# Side-chain swaps in a nanobody against a rhodanese domain-containing protein

The target was a rhodanese domain-containing protein from Gammaproteobacteria.

Target sequence: MSLRTLPEIVAETKAGLHCLTPEAAREMLADEPNALVIDVREPGEVGEKRATGTINLPRGILEMKIPEYTTDPDTPIFLHCATGGRAALAAEALERMGFTRVSVIDCSCDEVMQALGAA

Starting nanobody: QVQLQESGGGLVQAGGSLRLSCAASGSDISTSVGGWYRQAPGKQRELVAAISGSGRIYYANSVKGRFTISRDNAANTVYLQMNSLKPEDTAVYYCNVREVPPNILFLEYWGQGTQVTVSS

In silico complex, binder last:
């Protein structure tokens, strides 16, 4: 009778999500003119290494703030965080809200920054 | 580094037309996503229209059928033709370019904004 671990929950959550490598996400971003790229980390984690054009919406306020950026359920949304866990949970929440084109970039933040144009 | 020069804003009567231009310099944007956003006083900046390098186009529902986005790759310029303008279209319009060069994975640039005012 122990708590489920975060890795167990994240792995289970990801099985039902559209997960992408950073390179696949980059290819889609080049051809999705209305795509949003959302970093769900806390502001203190983002610092100076934020990719230009990403939106920082911390996981804890994402659902409250996302309507300020789009109310179109077909908006392509790409989520990332430090190690993919918060992004996976965020994607599940957005799908529950009715978003139909949510993707998780399944990699470390450094890999996302390299693929999306941050040093 | 891309620099964006916007033009074409101004005051127009309801039902009128304006054409916004966003001329890019410093890099070829023919493979980039070009777009127009707008921000009315007290409102969040919203995406109005965007066009990808391959020619895929998005329009916000509020402007479909009235606005047309296009690009002229020889001129390195993105245009927004705005017809049948309404007072609700009054906003500062911003050009946006999302650059995806082979060696730079993702960069985004914004213009300074151009005011569009539609009088009733």

All structures and changes in binding described here came from computational scoring of predicted interfaces, and none was measured.

1. The first candidate made the swaps Y58S+L107I in the starting nanobody. Binder Tyr58, in CDR2, had rested against target Asn34, while Leu107, in CDR3, had only grazed target Thr52. The candidate ranked lower, leaving the starting design as the incumbent. No reliable pose emerged. Removing the aromatic ring may have cost useful packing, but the two swaps could not be separated.

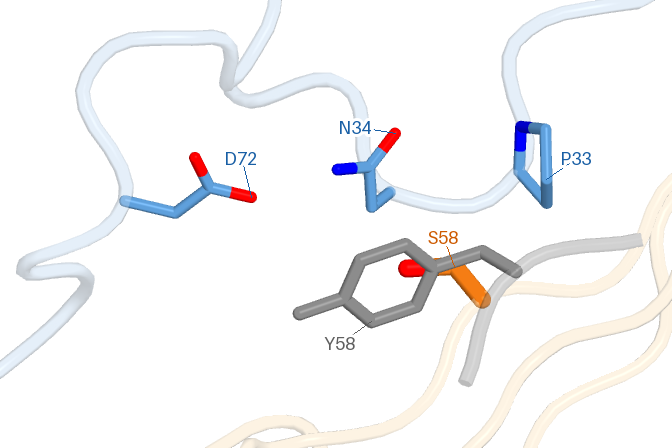
Y58S beside target Pro33, Asn34 and Asp72, with the old side chain gray, the new one orange and target residues blue. Each close-up shows one of several predicted models, with close polar atoms joined by dashes; the text follows the consensus of the predictions, so the two can differ.

2. V33I+F106V altered binder Val33 in CDR1, which had touched target Pro33, and binder Phe106 in CDR3, which had lain against target Thr52 and Gly53. This candidate was expected to be a stronger binder and became the incumbent. Ile33 reached target Ala30 as well as Pro33, and Val106 met target Val37 and Gly53. The backbone of binder Glu108 gained a hydrogen bond to target Thr52, while binder Arg98 lost one to the backbone of target Glu32. The smaller valine perhaps let CDR3 settle closer, although either swap could have supplied the gain.

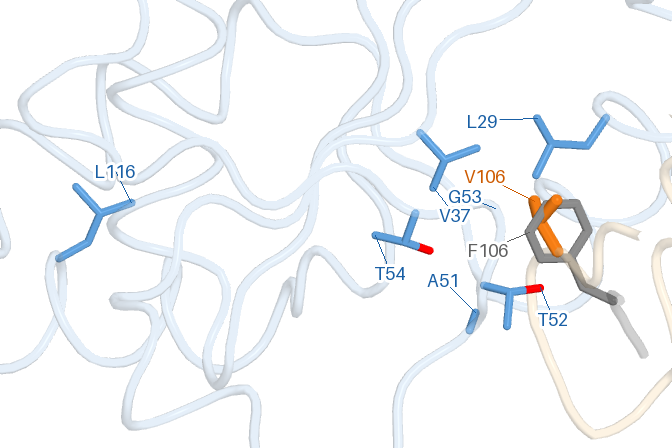
F106V among target residues including Val37, Thr52 and Gly53.

3. I33F placed an aromatic ring where binder Ile33 had contacted target Ala30 and Pro33. The candidate ranked far below the incumbent and could not be positioned with confidence. The space beside target Pro33 probably accommodated a compact, branched side chain but not a large, rigid ring.

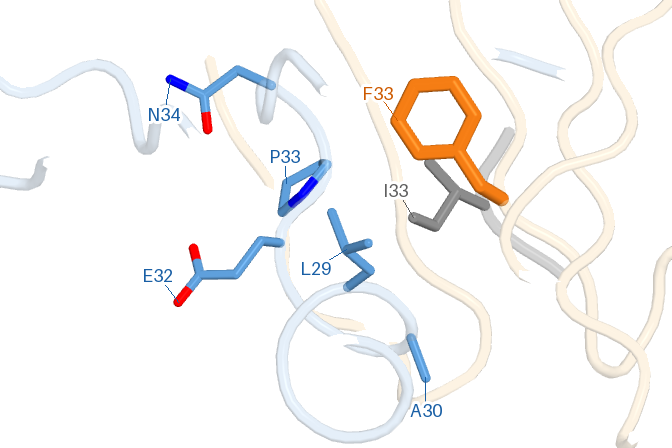
I33F with target Leu29, Ala30, Glu32, Pro33 and Asn34.

4. In S52D+P102F, the swaps fell on binder Ser52 in CDR2, which had hydrogen-bonded to target Asp31, and binder Pro102 in CDR3, whose backbone had bonded to target Arg26. The result was far inferior by the score. With no dependable pose, the cause remained open: aspartate could have repelled target Asp31 and Glu32, and losing proline could have loosened the loop.

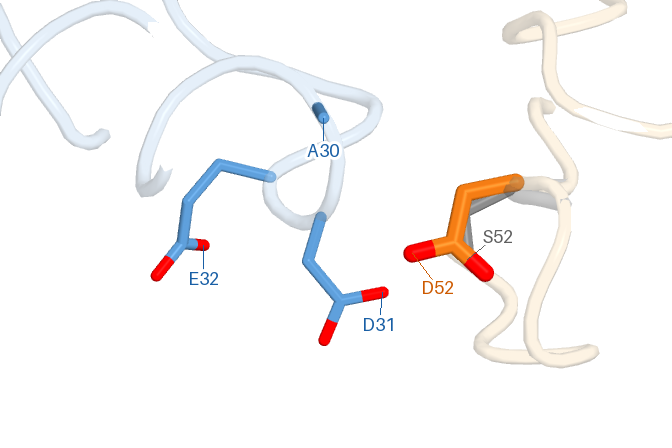
S52D, superimposed on the incumbent's pose, with target Ala30, Asp31 and Glu32.

5. V100F enlarged a CDR3 residue that had sat against Arg26, Leu29 and Ala30 on a target helix. The candidate ranked higher and was carried forward. Phe100 touched the same residues, and binder Tyr58 gained contact with target Pro33. Because the swap was made alone, the gain belonged to it. The ring probably covered more of the nonpolar surface offered by the leucine, the alanine and the aliphatic stem of the arginine.

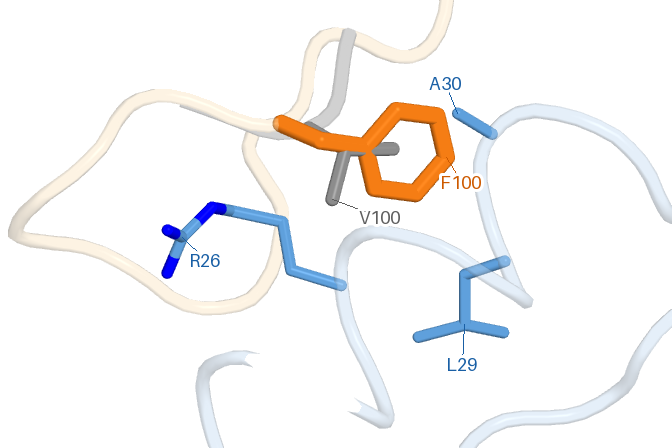
V100F with target Arg26, Leu29 and Ala30.

6. I33T+N103R changed binder Ile33, which had contacted target Ala30 and Pro33, and Asn103 in CDR3, which had lacked a consistent partner. Superior by the score, this candidate became the incumbent. Thr33 kept only the Pro33 contact, while Arg103 lay against target Glu111 and formed a salt bridge with it. Binder Ser52 gained contact with target Pro33 but lost its hydrogen bond to Asp31, and binder Ile104 reached target Arg50. The backbone hydrogen bond to target Arg26 passed from binder Pro102 to Phe100. The new charge pair was a plausible source of the gain, though neither swap was tested alone.

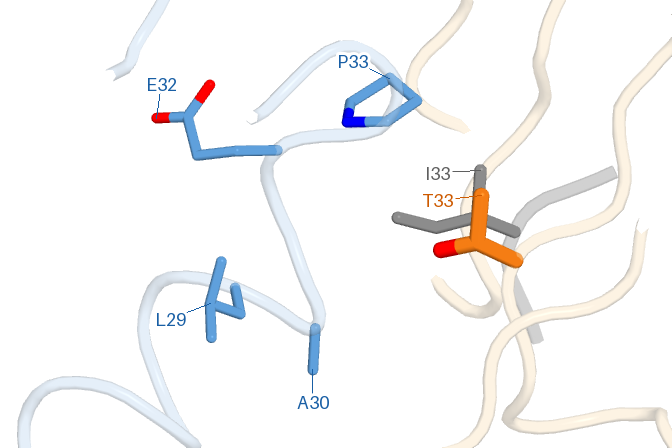
I33T with target Leu29, Ala30, Glu32 and Pro33.

7. R56I+L105S edited both CDR2 and CDR3. Binder Arg56 had touched target Asp31 and Pro33 and formed salt bridges with Asp31 and Glu32, while lying near the like charge of target Arg101. Binder Leu105 had nestled against target Arg26, Leu29 and Ile105. A much weaker binder was predicted. The nanobody adopted a different pose, in which Ile56 merely brushed target Asp106 and Ser105 had no stable partner. Removing a charged anchor and a hydrophobic one together probably left too little to hold the earlier arrangement.

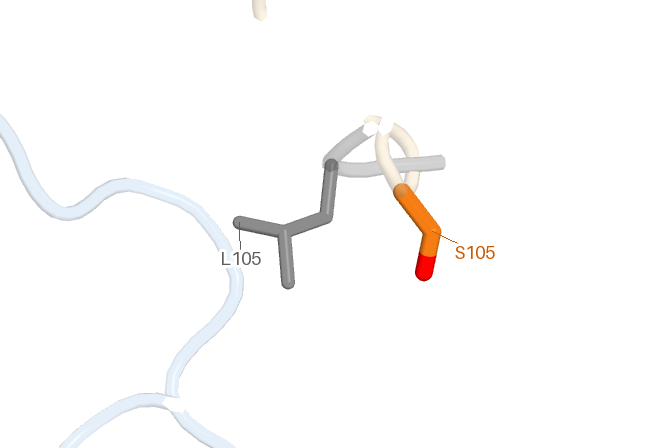
L105S, with the incumbent superimposed on the candidate's pose and no target residue near enough to be drawn.

8. L107R introduced a positive charge at binder Leu107, which had made only glancing contact with target Arg50, Thr52 and Gly53. The candidate ranked lower than the incumbent. Arg107 grazed target Thr52, binder Arg103 lost its close packing with target Glu111, and binder Ile104 drew away from target Arg50 and Ala115. Leucine may therefore have mattered by supporting the shape of CDR3.

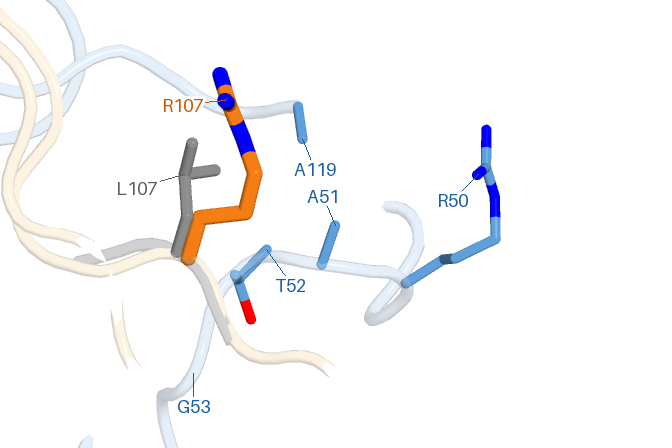
L107R with target Arg50, Ala51, Thr52, Gly53 and Ala119.

9. F100V+I104R replaced binder Phe100, which had covered target Arg26, Leu29 and Ala30, and binder Ile104, which had leaned on target Arg50, Ala51 and Ala115. By the score, the pair was greatly inferior. Val100 kept the same packing partners, but Arg104 only skimmed target Arg26. Other hydrogen bonds were rearranged, and the backbone bond between binder Val106 and target Thr52 disappeared. Valine had already ranked below phenylalanine here, and arginine probably added a penalty by bringing positive charge to a small nonpolar patch beside target Arg50.

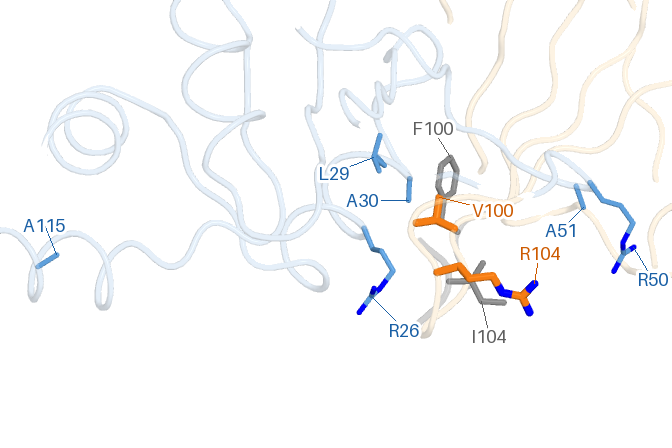
F100V+I104R with target Arg26, Leu29, Ala30, Arg50, Ala51 and Ala115.

10. The next candidate carried R103A+E108K. Binder Arg103 had paired with target Glu111, and binder Glu108 had touched target Gly53 while bonding through its backbone to Thr52. It was expected to be a far weaker binder than the incumbent, and no trustworthy pose was obtained. Alanine could not have kept the salt bridge, which suggested one cause, but the charge reversal at position 108 might also have contributed.

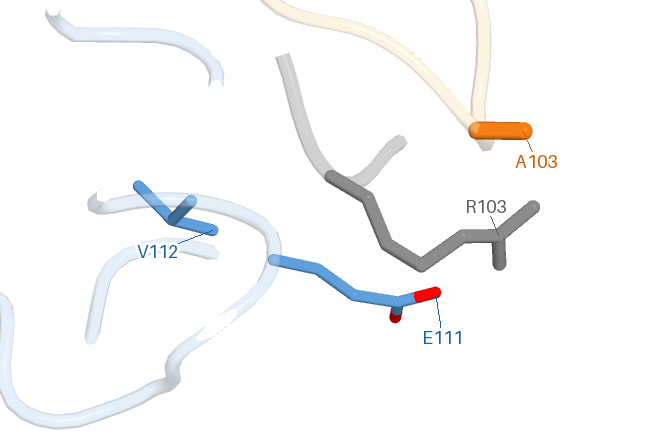
R103A, superimposed on the incumbent's pose, with target Glu111 and Val112.

11. S52T added a methyl group to binder Ser52, which had sat against target Asp31 and Pro33. This candidate was inferior by the score. Thr52 retained both contacts, but binder Thr33 and Arg56 no longer fitted closely against target Pro33, and binder Arg98 lost its hydrogen bond to that proline's backbone. The added branch seemed to have nudged the target loop away from its other partners.

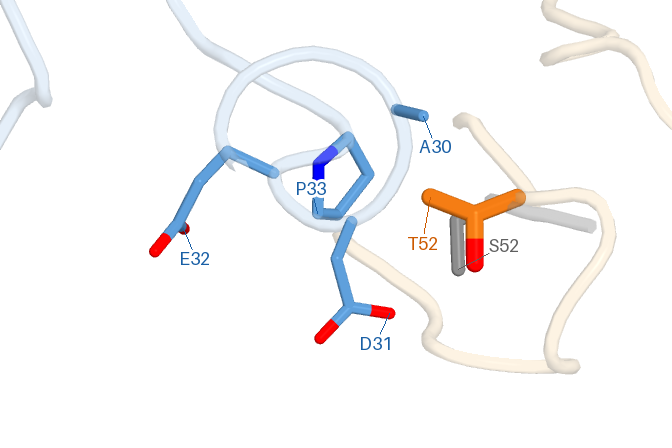
S52T with target Ala30, Asp31, Glu32 and Pro33.

12. R56Q+I57S changed binder Arg56, the salt-bridge partner of target Asp31 and Glu32, and its neighbour Ile57, which had lightly touched target Pro33. The candidate ranked much lower. Gln56 only brushed target Asp31 and Pro33, and Ser57 stayed marginal. Binder Gln44 gained packing with target Glu68, but binder Ser52, Phe100 and Arg103 each gave up an interaction. A neutral amide apparently could not replace arginine's charge at this acidic patch, although a contribution from I57S was not excluded.

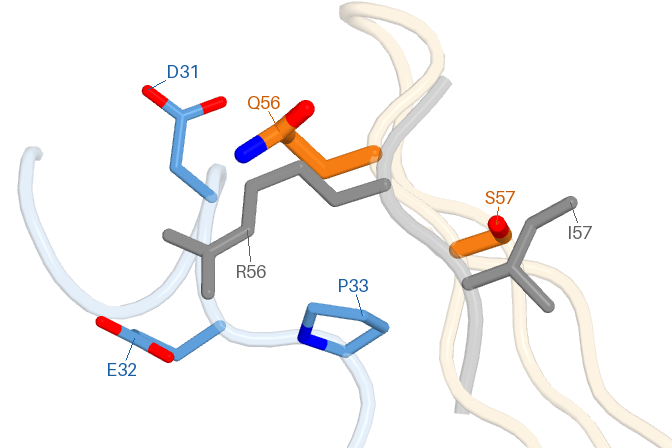
R56Q+I57S with target Asp31, Glu32 and Pro33.

13. A50R put a long, charged side chain in place of binder Ala50 in CDR2, which had contacted target Pro33. Predicted binding was much weaker, and the placement of the nanobody was uncertain. The likeliest explanation was that arginine found too little room beside the proline and no partner for its charge.

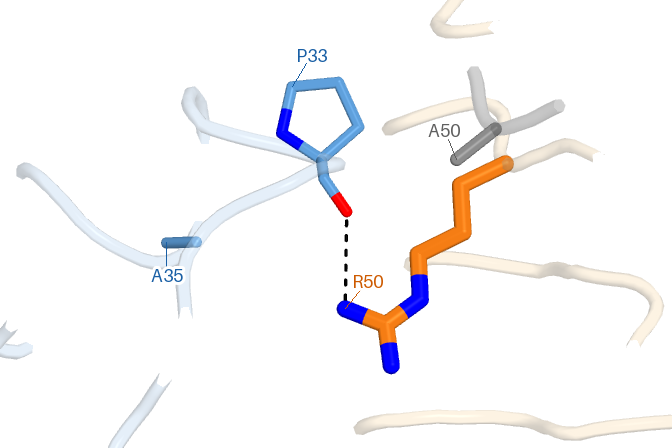
A50R with target Pro33 and Ala35.

14. L107E brought a negative charge to binder Leu107, on the fringe of target Arg50, Thr52 and Gly53. The candidate ranked far lower than the incumbent. Glu107 skimmed target Thr52 and Gly53 without forming a salt bridge to Arg50. Binder Phe100 lost its backbone bond to target Arg26, and binder Arg103 and Ile104 lost packing with target Glu111 and Arg50, respectively. Since both charges had fared poorly here, the loop probably depended on leucine's nonpolar character.

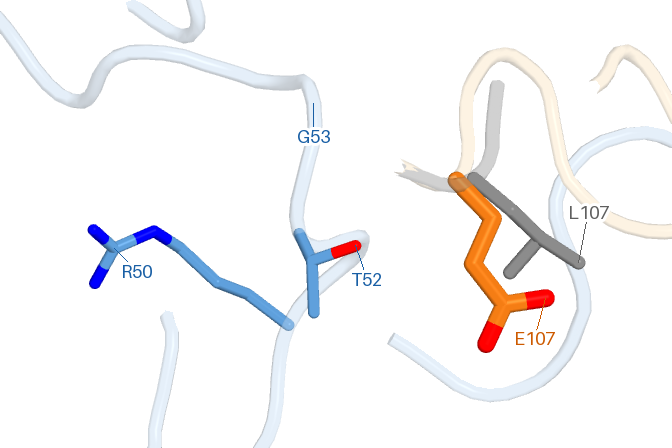
L107E with target Arg50, Thr52 and Gly53.

15. P102Q+L107T put neutral polar residues at binder Pro102, which had rested on target Arg26, and binder Leu107, with its light contacts to target Arg50, Thr52 and Gly53. The candidate was expected to be a weaker binder. Gln102 still met target Arg26, and Thr107 grazed target Thr52 and Gly53. However, binder Arg103 and Ile104 again lost packing, and binder Arg98 lost its bond to the backbone of target Pro33. Either swap could have disturbed the conformation of CDR3.

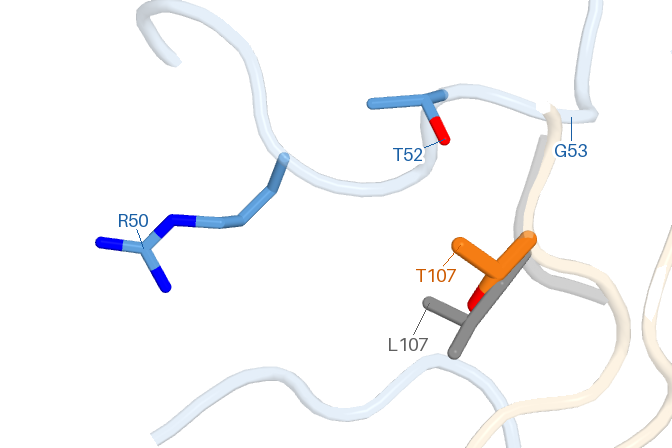
L107T with target Arg50, Thr52 and Gly53.

16. S52T+R56L altered binder Ser52 and Arg56, both of which had touched target Asp31 and Pro33, the arginine also pairing with Asp31 and Glu32. The combination was far inferior by the score. Thr52 kept its contacts, whereas Leu56 met only target Asp31 and could form no salt bridge. Binder Thr33 and Arg98 lost their hold on target Pro33, and binder Arg103 lost packing with target Glu111. Because S52T alone had cost less, the additional penalty pointed to the loss of arginine.

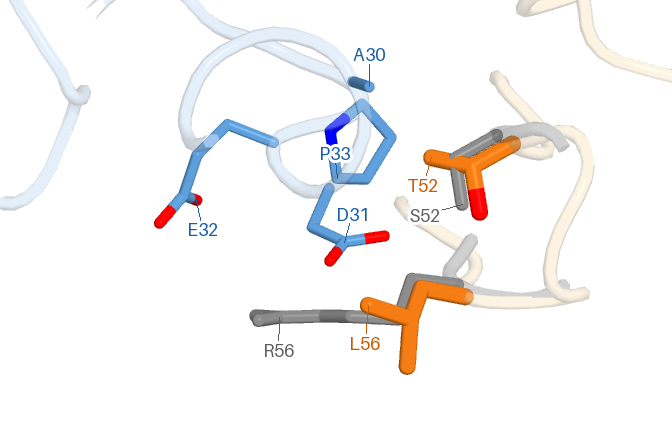
S52T+R56L with target Ala30, Asp31, Glu32 and Pro33.

The best design overall was candidate 6, which carried V33T+V100F+N103R+F106V relative to the starting nanobody. It ranked far higher than the start, and its interface was predicted with confidence.

Final nanobody: QVQLQESGGGLVQAGGSLRLSCAASGSDISTSTGGWYRQAPGKQRELVAAISGSGRIYYANSVKGRFTISRDNAANTVYLQMNSLKPEDTAVYYCNVREFPPRILVLEYWGQGTQVTVSS

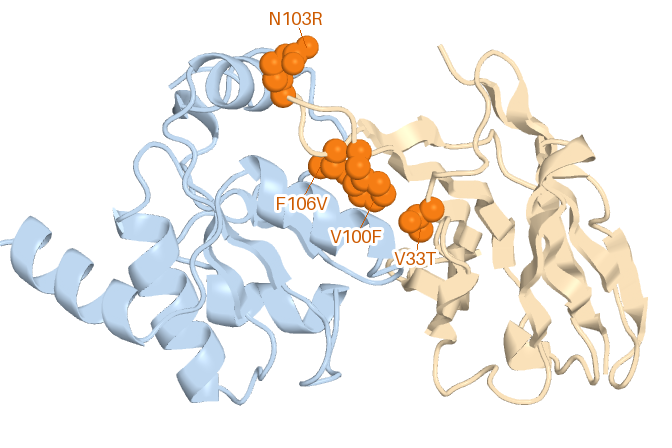
The whole final complex, with the target pale blue, the binder pale orange and the side chains that differ from the start as orange spheres.

Around target Asp31, Glu32 and Pro33, the predictions favored compact binder side chains together with a positive charge. Threonine or isoleucine at position 33, Ala50 and Ser52 suited the space around the proline, while binder Ser54 hydrogen-bonded to target Asp31 and binder Arg56 bridged both acids. Binder Leu47 and Tyr58 lay against target Asn34, and binder Gln44 bonded to target Glu68.

In CDR3, the predictions favored an aromatic ring at position 100 against the target helix. On the less direct evidence of paired swaps, they also favored arginine at 103 opposite target Glu111 and aliphatic residues at 104, 105 and 106. Hydrogen bonds from binder Arg98 to the target backbone, and from the CDR3 backbone to target Thr52 and Gly53, completed the interface. The changes to avoid, according to the predictions, were a large ring at binder position 33, added bulk at 50 or 52, loss of the charge at 56, and charged or polar replacements for Leu107, which appeared to support the loop despite scarcely reaching the target.